The target is a ubiquitin-like domain-containing protein from a plant of the mimosoid clade. The site combines an exposed strand, a neighbouring helix and their flanking loops.

Target sequence: MGEDEELALHSRSQSSETYRKQLALSPMDRVPEYPSIIVKVASQDGRKLSFRIKRDTELIKLLLVFCERKEVSYRYMRFLYHGRRIRGKQTPRHLNMKDGDEIDAMTEQGGGAPSSGCCS

Starting antibody Fv: VH: EVQLVESGGGVVQPGRSLRLSCAASGFTFSDSYLHWVRQAPGKGPEWVAVISGRGGRTHSADSVKGRFTISRDNSFNTLYLQMNSLGPEDTAVYYCARLPLFFNLVDEEDNKPFWGQGTLVTVSS VL: QSVLTQPPSVSGAPGQRVTISCTGSSSNMGAGSSVHWYQQLPGRAPKLLIFDDDERSSGVPDRFSGSKSGTSASLAITGLQTEDEAYYYCQSEANELMGRVFGGGTKVTVL

The two are predicted to dock like this:
């Protein structure tokens, strides 16, 4: 087991613990919020990829990596949060996402989703 | 162990072309966004270009856009930088690098940053 | 010219604390961006010290620490040692998708 692999596993576990410790040490633990949340992207086959992402990071960055890993083109996919399509510059904060929330990844039906500025 | 080994640097005259290669090992090459970063003597690093793991997306710095092309061959675990119309301002050590993503993939193990040792490109008359 | 601003140099005696600032804009060092720090010894490639604002890379002593607030980040070195004399660079995102930006570097001198 390499040192980098050990650190990565330790870091993920320690990151969750670190956030809890930071919250407990804050004078008024209700503010600030956690800077990052876990977002899951669920494929139609039921498999999920989990991402630790800052609340203000544009979701398109995460969705492009998901598409790369699934060997699909972003423009032939639709990504839904609570049944609504996620668009270009939206962030977890814009959508009021909570830790552990899921995005549904689905193939486009019926001949494409022409979003000329979002998905090129 | 992760390794990135650059090659193809050398001395060239202004206006000429040069192709850099970066041989990779020790990680899943096709899953990694990879970068070229250059560092002129006595200066800080300057990001040059990025390519997605499957090669479908690329971006280049404005300073090299139209002149430099990043590419990859996942069959040979090799990253490339084609550099055209070279000028003195392109003189630098060129690094192949895996840089941090904008987020952490919780279920993925090979996304830690790593830099090669670099290859020197000198553009002079 | 670098997009991220760092002081060109800082210095300290052995055992002291030094800090290195890194300042950007909301488009390249805002709340959705992470800051990373590299150490570069002469003739070597940059080596990651701190990633994701405050996480130490493997093998990095705990006298190195990072923080980020607003559009500014800081690297702190406590218990300064002679081997800490090097150039230090911050790195964040560029305005373009998947791009990156670097600071101009700070030379740390140990007196």
């Amino acid at each position: 087991m390499g040192e980098d692999e050990e650190l990565a596993l330790h870091s993920r576990s320690q990151s969750s613990e670190t956030y809890r410790k930071q919250l407990a040490l804050s004078p008024m633990d209700r503010v600030p919020e956690y800077p990052s949340i876990i977002v899951k992207v669920a494929s139609q086959d039921g498999r999920k990829l989990s991402f630790r992402i800052k609340r203000d990071t544009e979701l398109i960055k995460l969705l492009l990596v998901f598409c790369e890993r699934k060997e699909v083109s972003y423009r032939y996919m639709r990504f839904l949060y609570h049944g609504r399509r996620i668009r270009g510059k939206q962030t977890p904060r814009h959508l009021n996402m909570k830790d552990g929330d899921e995005i549904d990844a689905m193939t486009e039906q019926g001949g494409g989703a022409p979003s000329s500025g979002c998905c090129s | 162990e992760v390794q990135l080994v650059e090659s193809g640097g050398g001395v060239v005259q202004p206006g000429r072309s040069l192709r850099l290669s970066c041989a990779a090992s020790g990680f899943t090459f096709s899953d990694s966004y990879l970068h070229w970063v250059r560092q002129a003597p006595g200066k800080g690093p300057e990001w040059v270009a990025v390519i997605s793991g499957r090669g479908g997306r690329t971006h280049s710095a404005d300073s090299v856009k139209g002149r430099f092309t990043i590419s990859r061959d996942n069959s040979f675990n090799t990253l490339y930088l084609q550099m055209n119309s070279l000028g003195p301002e392109d003189t630098a050590v060129y690094y192949c690098a895996r840089l941090p993503l904008f987020f952490n993939l919780v279920d993925e193990e090979d996304n830690k940053p790593f830099w090669g040792q670099g290859t020197l490109v000198t553009v002079s008359s | 010219q670098s997009v991220l601003t760092q002081p060109p140099s800082v210095s300290g005696a052995p055992g002291q604390r030094v800090t290195i600032s890194c300042t950007g804009s909301s488009s390249n060092m805002g709340a959705g961006s992470s800051v990373h720090w590299y150490q570069q010894l002469p003739g070597r490639a940059p080596k990651l010290l701190i990633f994701d604002d405050d996480e130490r890379s493997s093998g990095v002593p705990d006298r190195f620490s990072g923080s980020k607030s607003g559009t500014s980040a800081s690297l702190a070195i406590t218990g300064l040692q002679t081997e800490d004399e090097a150039y230090y660079y911050c790195q964040s995102e560029a305005n373009e998708l998947m791009g990156r930006v670097f600071g101009g570097g700070t030379k740390v001198t140990v007196l």

All structures and binding effects here are computed estimates awaiting experimental confirmation. Numbering is sequential along each chain, and residues without a chain label are the target's. Initially, CDR-H3 ran along the strand at Ser50 to Arg52 and reached the helix at Lys61 to Val65.

The first candidate carried heavy-chain Asp107Thr and light-chain Glu55Trp, and recognition was predicted to continue unaltered. Both acidic residues had only grazed the target. In a shifted pose, the threonine made no lasting contact, while the tryptophan lay against His10, Ser11, Arg12 and Arg52 without net benefit.

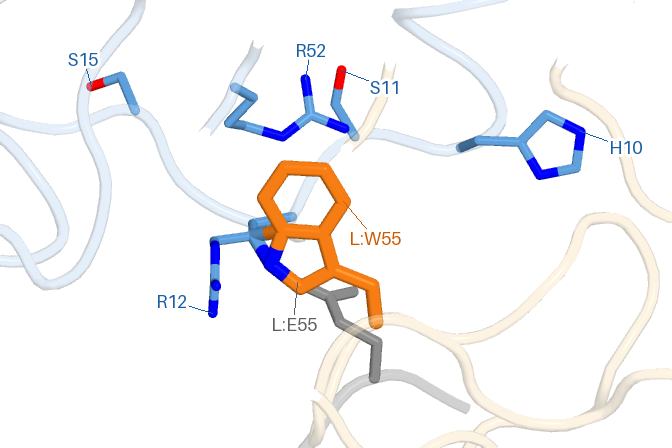
Light-chain Glu55Trp with His10, Ser11, Arg12, Ser15 and Arg52; old side chains are gray, new ones orange and target residues blue. Throughout, dashed lines are the polar contacts of just the one model drawn; the description keeps to bonds found in a majority of the models.

With heavy-chain Tyr33Val and Lys112His plus light-chain Ala31Lys, predicted binding resembled that of the parent sequence. The pose moved, and valine traded tyrosine's faint contacts with Leu64 and Val65 for one with Glu68. Histidine lost a marginal contact with Glu3, and the new lysine rested on Asp56 as alanine had.

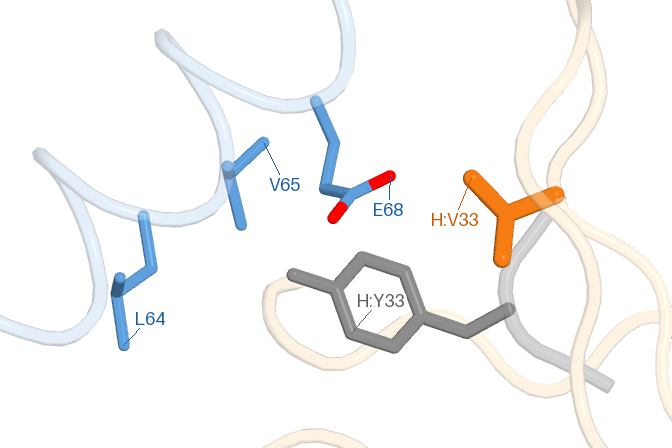
Heavy-chain Tyr33Val with Leu64, Val65 and Glu68.

Heavy-chain Leu105Asn and Asn111His with light-chain Leu97Val weakened the modelled hold. The heavy-chain leucine had covered Phe51, and the light-chain leucine Lys61 and Leu64. Their polar or shorter replacements gave up this packing as the pose shifted, a plausible cause. Neither residue at heavy-chain 111 engaged the target steadily.

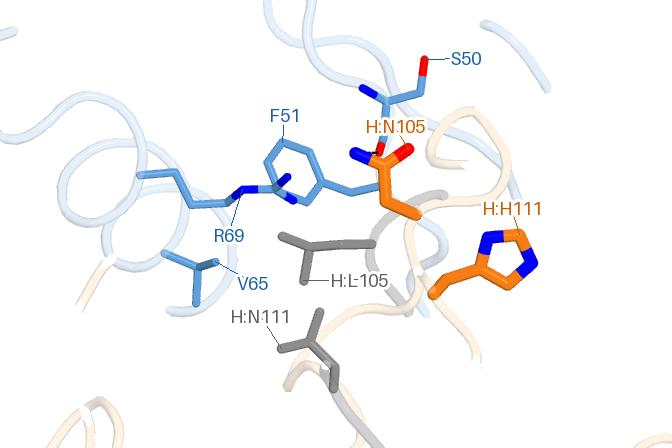
Heavy-chain Leu105Asn and Asn111His with Ser50, Phe51, Val65 and Arg69.

For heavy-chain Arg57Val and Lys112His with light-chain Glu55Asn, the computed verdict was an equivalent binder. The pose changed, valine left arginine's place against Leu64, and the other two positions lost fleeting contacts. All three contacts appeared dispensable.

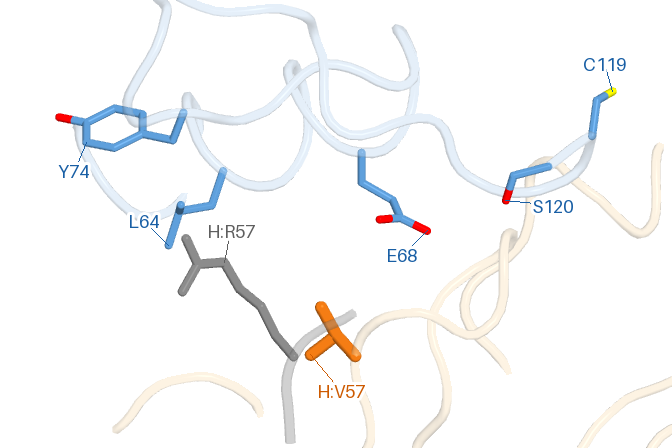
Heavy-chain Arg57Val with Leu64, Glu68, Tyr74, Cys119 and Ser120.

A candidate combining heavy-chain Phe102Thr and Glu108Ile with light-chain Met98Val was predicted to underperform the parent sequence. Threonine lost the ring's packing against Lys61, isoleucine could not replace glutamate's salt bridge to Arg69, and the pose moved. Either loss could have mattered; light-chain 98 was peripheral before and after.

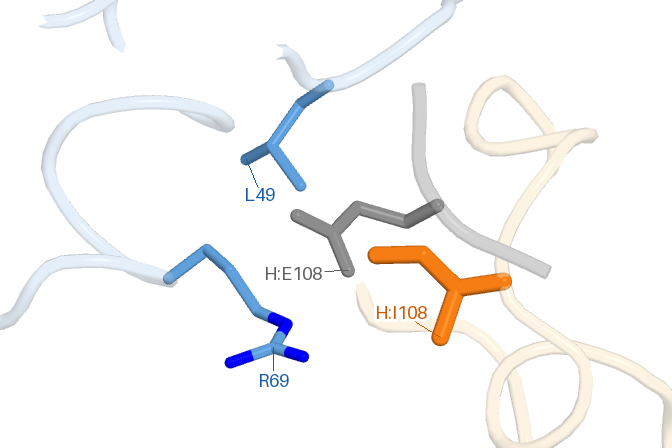
Heavy-chain Glu108Ile with Leu49 and Arg69, the old binder laid onto the new pose.

With heavy-chain Arg54Tyr and Glu108Asp plus light-chain Gly32Lys, recognition was expected to deteriorate. The arginine had paired with Glu71, the glutamate with Arg69, and the glycine backbone with Thr57. The variant could not be placed reliably, leaving the cause uncertain.

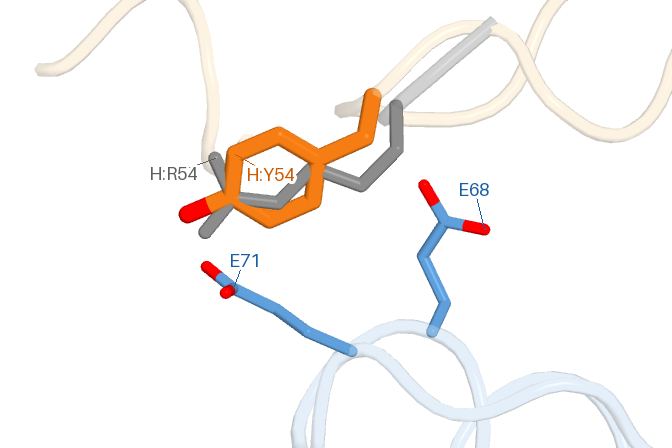
Heavy-chain Arg54Tyr with Glu68 and Glu71, the variant laid onto the earlier pose.

Predicted binding by the heavy-chain Asn104Thr variant surpassed that of the parent sequence, and the mutation was kept. Both residues hydrogen-bonded backbone to backbone with Arg52, so the contacts did not explain the gain. Threonine's preference for extended conformations may have steadied this pairing.

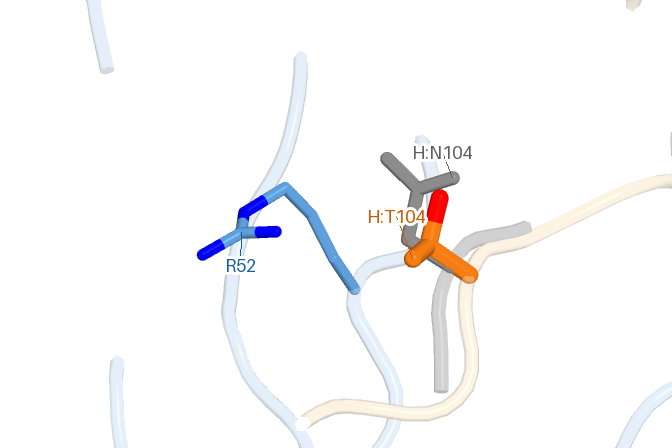
Heavy-chain Asn104Thr with Arg52.

Heavy-chain Arg57Ile left the modelled hold about the same. Isoleucine did not maintain the Leu64 contact, and heavy-chain Asp31 stopped packing against Arg69 as the pose shifted. Like the earlier valine, it suggested a tolerant position.

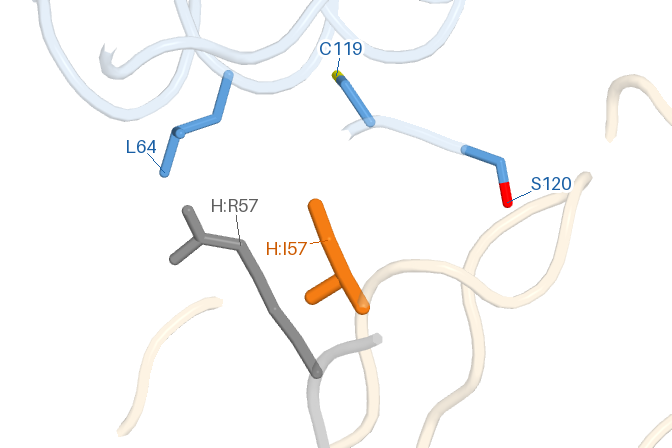
Heavy-chain Arg57Ile with Leu64, Cys119 and Ser120.

Heavy-chain Gly53His and Phe103Trp with light-chain Ser33Glu gave a severely impaired binder in the prediction. Phenylalanine had nestled among Phe51, Ile53, Lys61, Leu62 and Val65, whereas tryptophan only brushed Arg52 and Lys61 in an altered pose. Histidine bonded to Glu71 in place of glycine's backbone bond to Glu68, and glutamate lost serine's backbone bond to Lys54. An oversized ring was a likely culprit, though it was not tested alone.

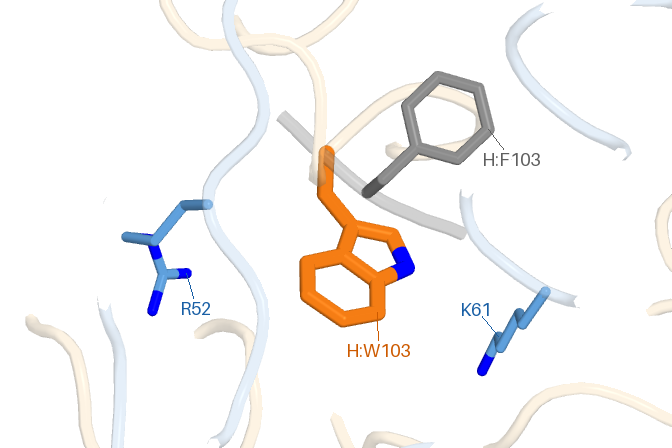
Heavy-chain Phe103Trp with Arg52 and Lys61, the old binder laid onto the new pose.

The heavy-chain Val106His candidate was computed to underperform the parent sequence. Histidine kept the backbone bond to Ser50 and exchanged Phe51 for Ile38, while heavy-chain Phe103 lost contact with Lys61. A polar ring probably suited this greasy surface poorly.

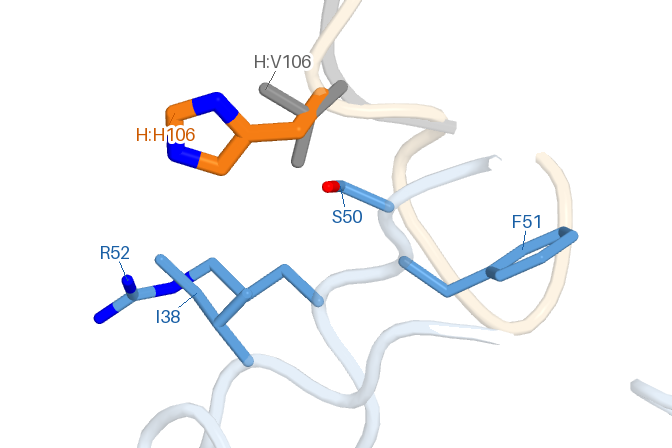
Heavy-chain Val106His with Ile38, Ser50, Phe51 and Arg52.

With heavy-chain Leu105Ile and Val106Leu, recognition was predicted to improve, and both were carried forward. Isoleucine stayed on Phe51. The new leucine kept the Ser50 backbone bond and left Phe51 for Ile38 and Arg52. Since histidine had also reached Ile38, aliphatic character may have mattered more than reach, although the two mutations were not separated.

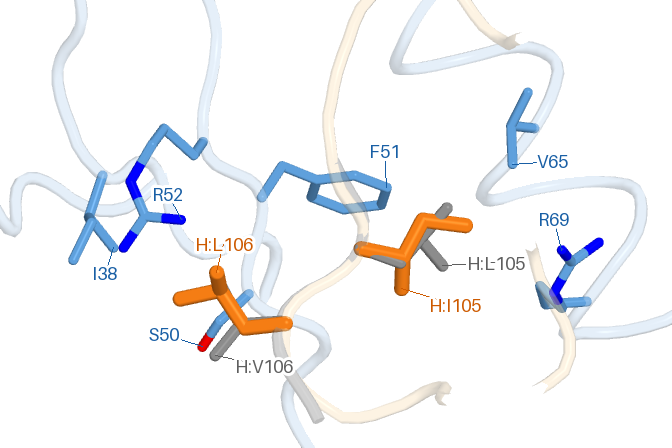
Heavy-chain Leu105Ile and Val106Leu with Ile38, Ser50, Phe51, Arg52, Val65 and Arg69.

Modelled binding with heavy-chain Asp31Arg plus light-chain Ser33Ala and Asp54Asn exceeded that of the parent sequence, which this candidate replaced. Arginine kept the backbone bond to Arg69 and added a salt bridge to Glu71, while heavy-chain Leu101 settled against Val65. Alanine preserved the backbone bond to Lys54, and light-chain 54 stayed clear of the target. The new charge pair was a plausible contributor.

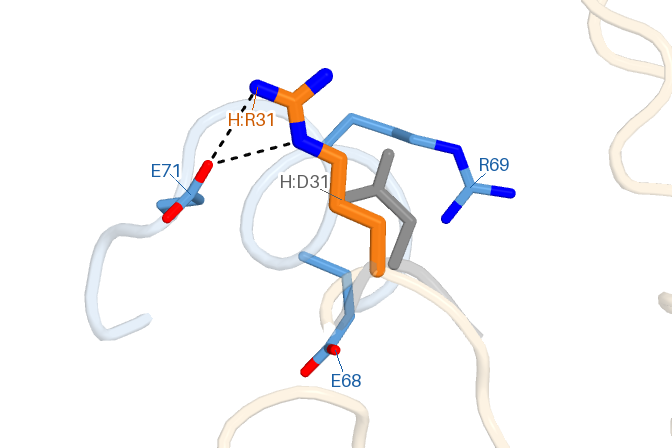
Heavy-chain Asp31Arg with Glu68, Arg69 and Glu71, the old binder laid onto the new pose.

Light-chain Ala33Asn and Asp53Phe strengthened the predicted hold, and both were retained. Asparagine gave up the backbone bond to Lys54. Phenylalanine abandoned the salt bridge to that lysine and lay against Tyr34, as light-chain Ala31 and Lys68 now did too. Light-chain Asp52 took over the bridge, and light-chain Lys68 no longer crowded the like charge of Lys54. The binder thus seemed to gain aromatic packing while keeping a charge pair.

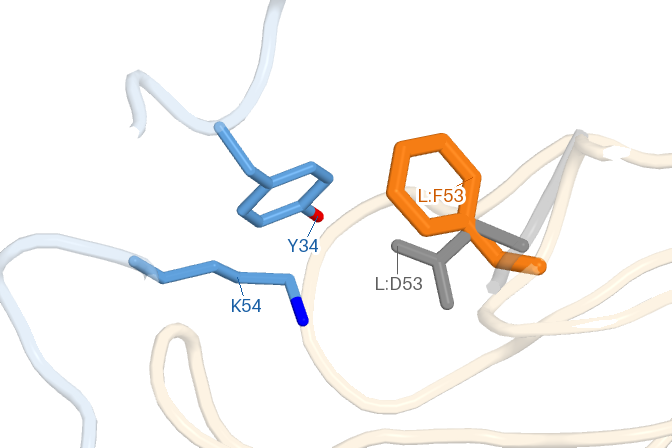
Light-chain Asp53Phe with Tyr34 and Lys54.

For heavy-chain Arg31Glu and Arg57Ile, the computed verdict was a greatly impaired binder. Glutamate kept only the backbone bond to Arg69, losing arginine's packing and its bridge to Glu71. Isoleucine merely skimmed Leu64, and heavy-chain Leu101 left Val65. Because the isoleucine had been tolerated earlier, the charge reversal was the likelier cause.

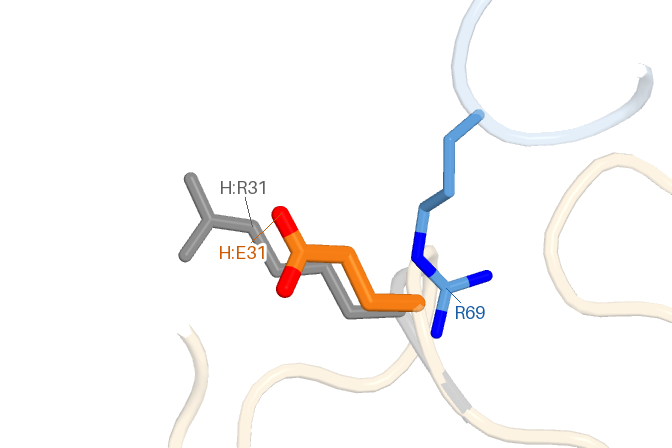
Heavy-chain Arg31Glu with Arg69, the old binder laid onto the new pose.

A candidate with heavy-chain Ser52Gly and Phe103Leu plus light-chain Ala31Pro was predicted to perform like the parent sequence. Leucine still reached Phe51, Leu62 and Val65, though not Ile53 or Lys61. Glycine remained marginal at Glu68, and proline kept alanine's contacts with Tyr34 and Asp56. Heavy-chain Arg31 lost its bridge to Glu71, but heavy-chain Arg54 formed one, perhaps compensating.

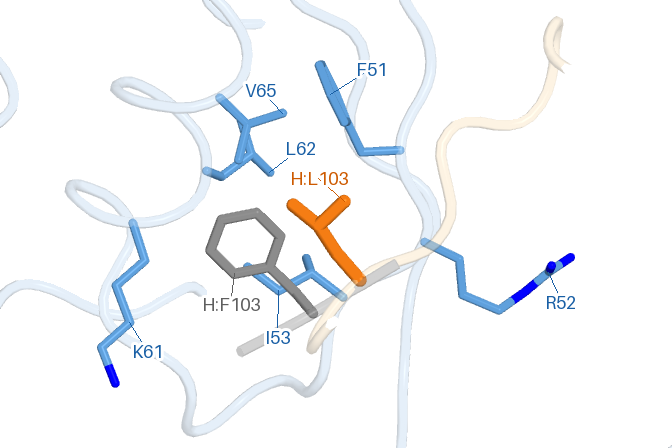
Heavy-chain Phe103Leu with Phe51, Arg52, Ile53, Lys61, Leu62 and Val65.

With heavy-chain Arg31Glu and light-chain Ala31Pro, recognition was expected to deteriorate sharply. Proline again preserved alanine's contacts. Glutamate formed a salt bridge to Arg69 but sat near the like charge of Glu71, and heavy-chain Leu101 again left Val65. Two large predicted losses sharing this mutation, with otherwise tolerated partners, suggested that an acid was unwelcome here.

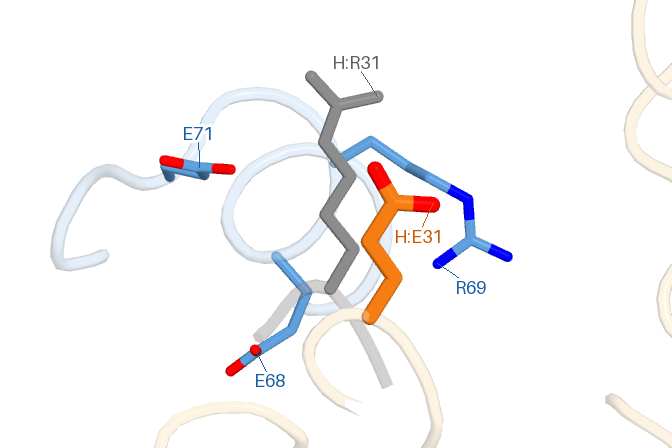
Heavy-chain Arg31Glu with Glu68, Arg69 and Glu71.

The best design carried heavy-chain Asp31Arg, Asn104Thr, Leu105Ile and Val106Leu with light-chain Ser33Asn, Asp53Phe and Asp54Asn. Its interface was modelled confidently, and its predicted binding far surpassed that of the starting antibody.

Final sequence: VH: EVQLVESGGGVVQPGRSLRLSCAASGFTFSRSYLHWVRQAPGKGPEWVAVISGRGGRTHSADSVKGRFTISRDNSFNTLYLQMNSLGPEDTAVYYCARLPLFFTILDEEDNKPFWGQGTLVTVSS VL: QSVLTQPPSVSGAPGQRVTISCTGSSSNMGAGNSVHWYQQLPGRAPKLLIFDFNERSSGVPDRFSGSKSGTSASLAITGLQTEDEAYYYCQSEANELMGRVFGGGTKVTVL

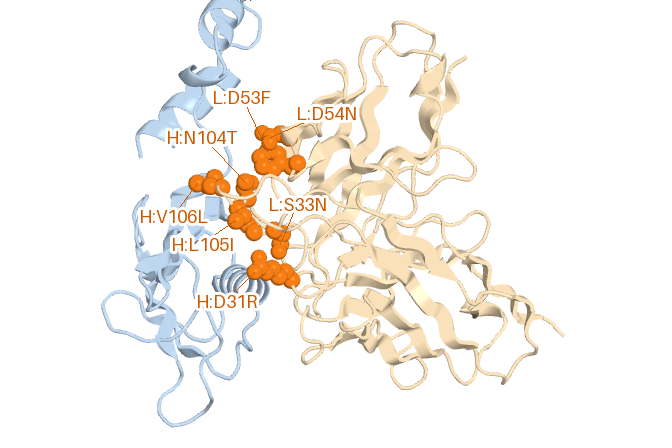
The final complex, with the target pale blue, the binder pale orange and side chains that differ from the start as orange spheres.

For this target, the predictions favor a CDR-H3 that pairs its backbone with Ser50 and Arg52, with threonine at heavy-chain 104 and aliphatic side chains at heavy-chain 105 and 106 covering Phe51 and Ile38. Phenylalanine or leucine at heavy-chain 103 fills the hollow between strand and helix, flanked on Lys61 and Leu64 by heavy-chain Phe102 and light-chain Leu97. Around this core, they favor arginine at heavy-chain 31 near Glu71, glutamate at heavy-chain 108 for Arg69, aspartate at light-chain 52 for Lys54, and an aromatic ring at light-chain 53 against Tyr34. They disfavor histidine at heavy-chain 106 and, on evidence from combined mutations, glutamate at heavy-chain 31, tryptophan at heavy-chain 103 and polar replacements at heavy-chain 102 and 105.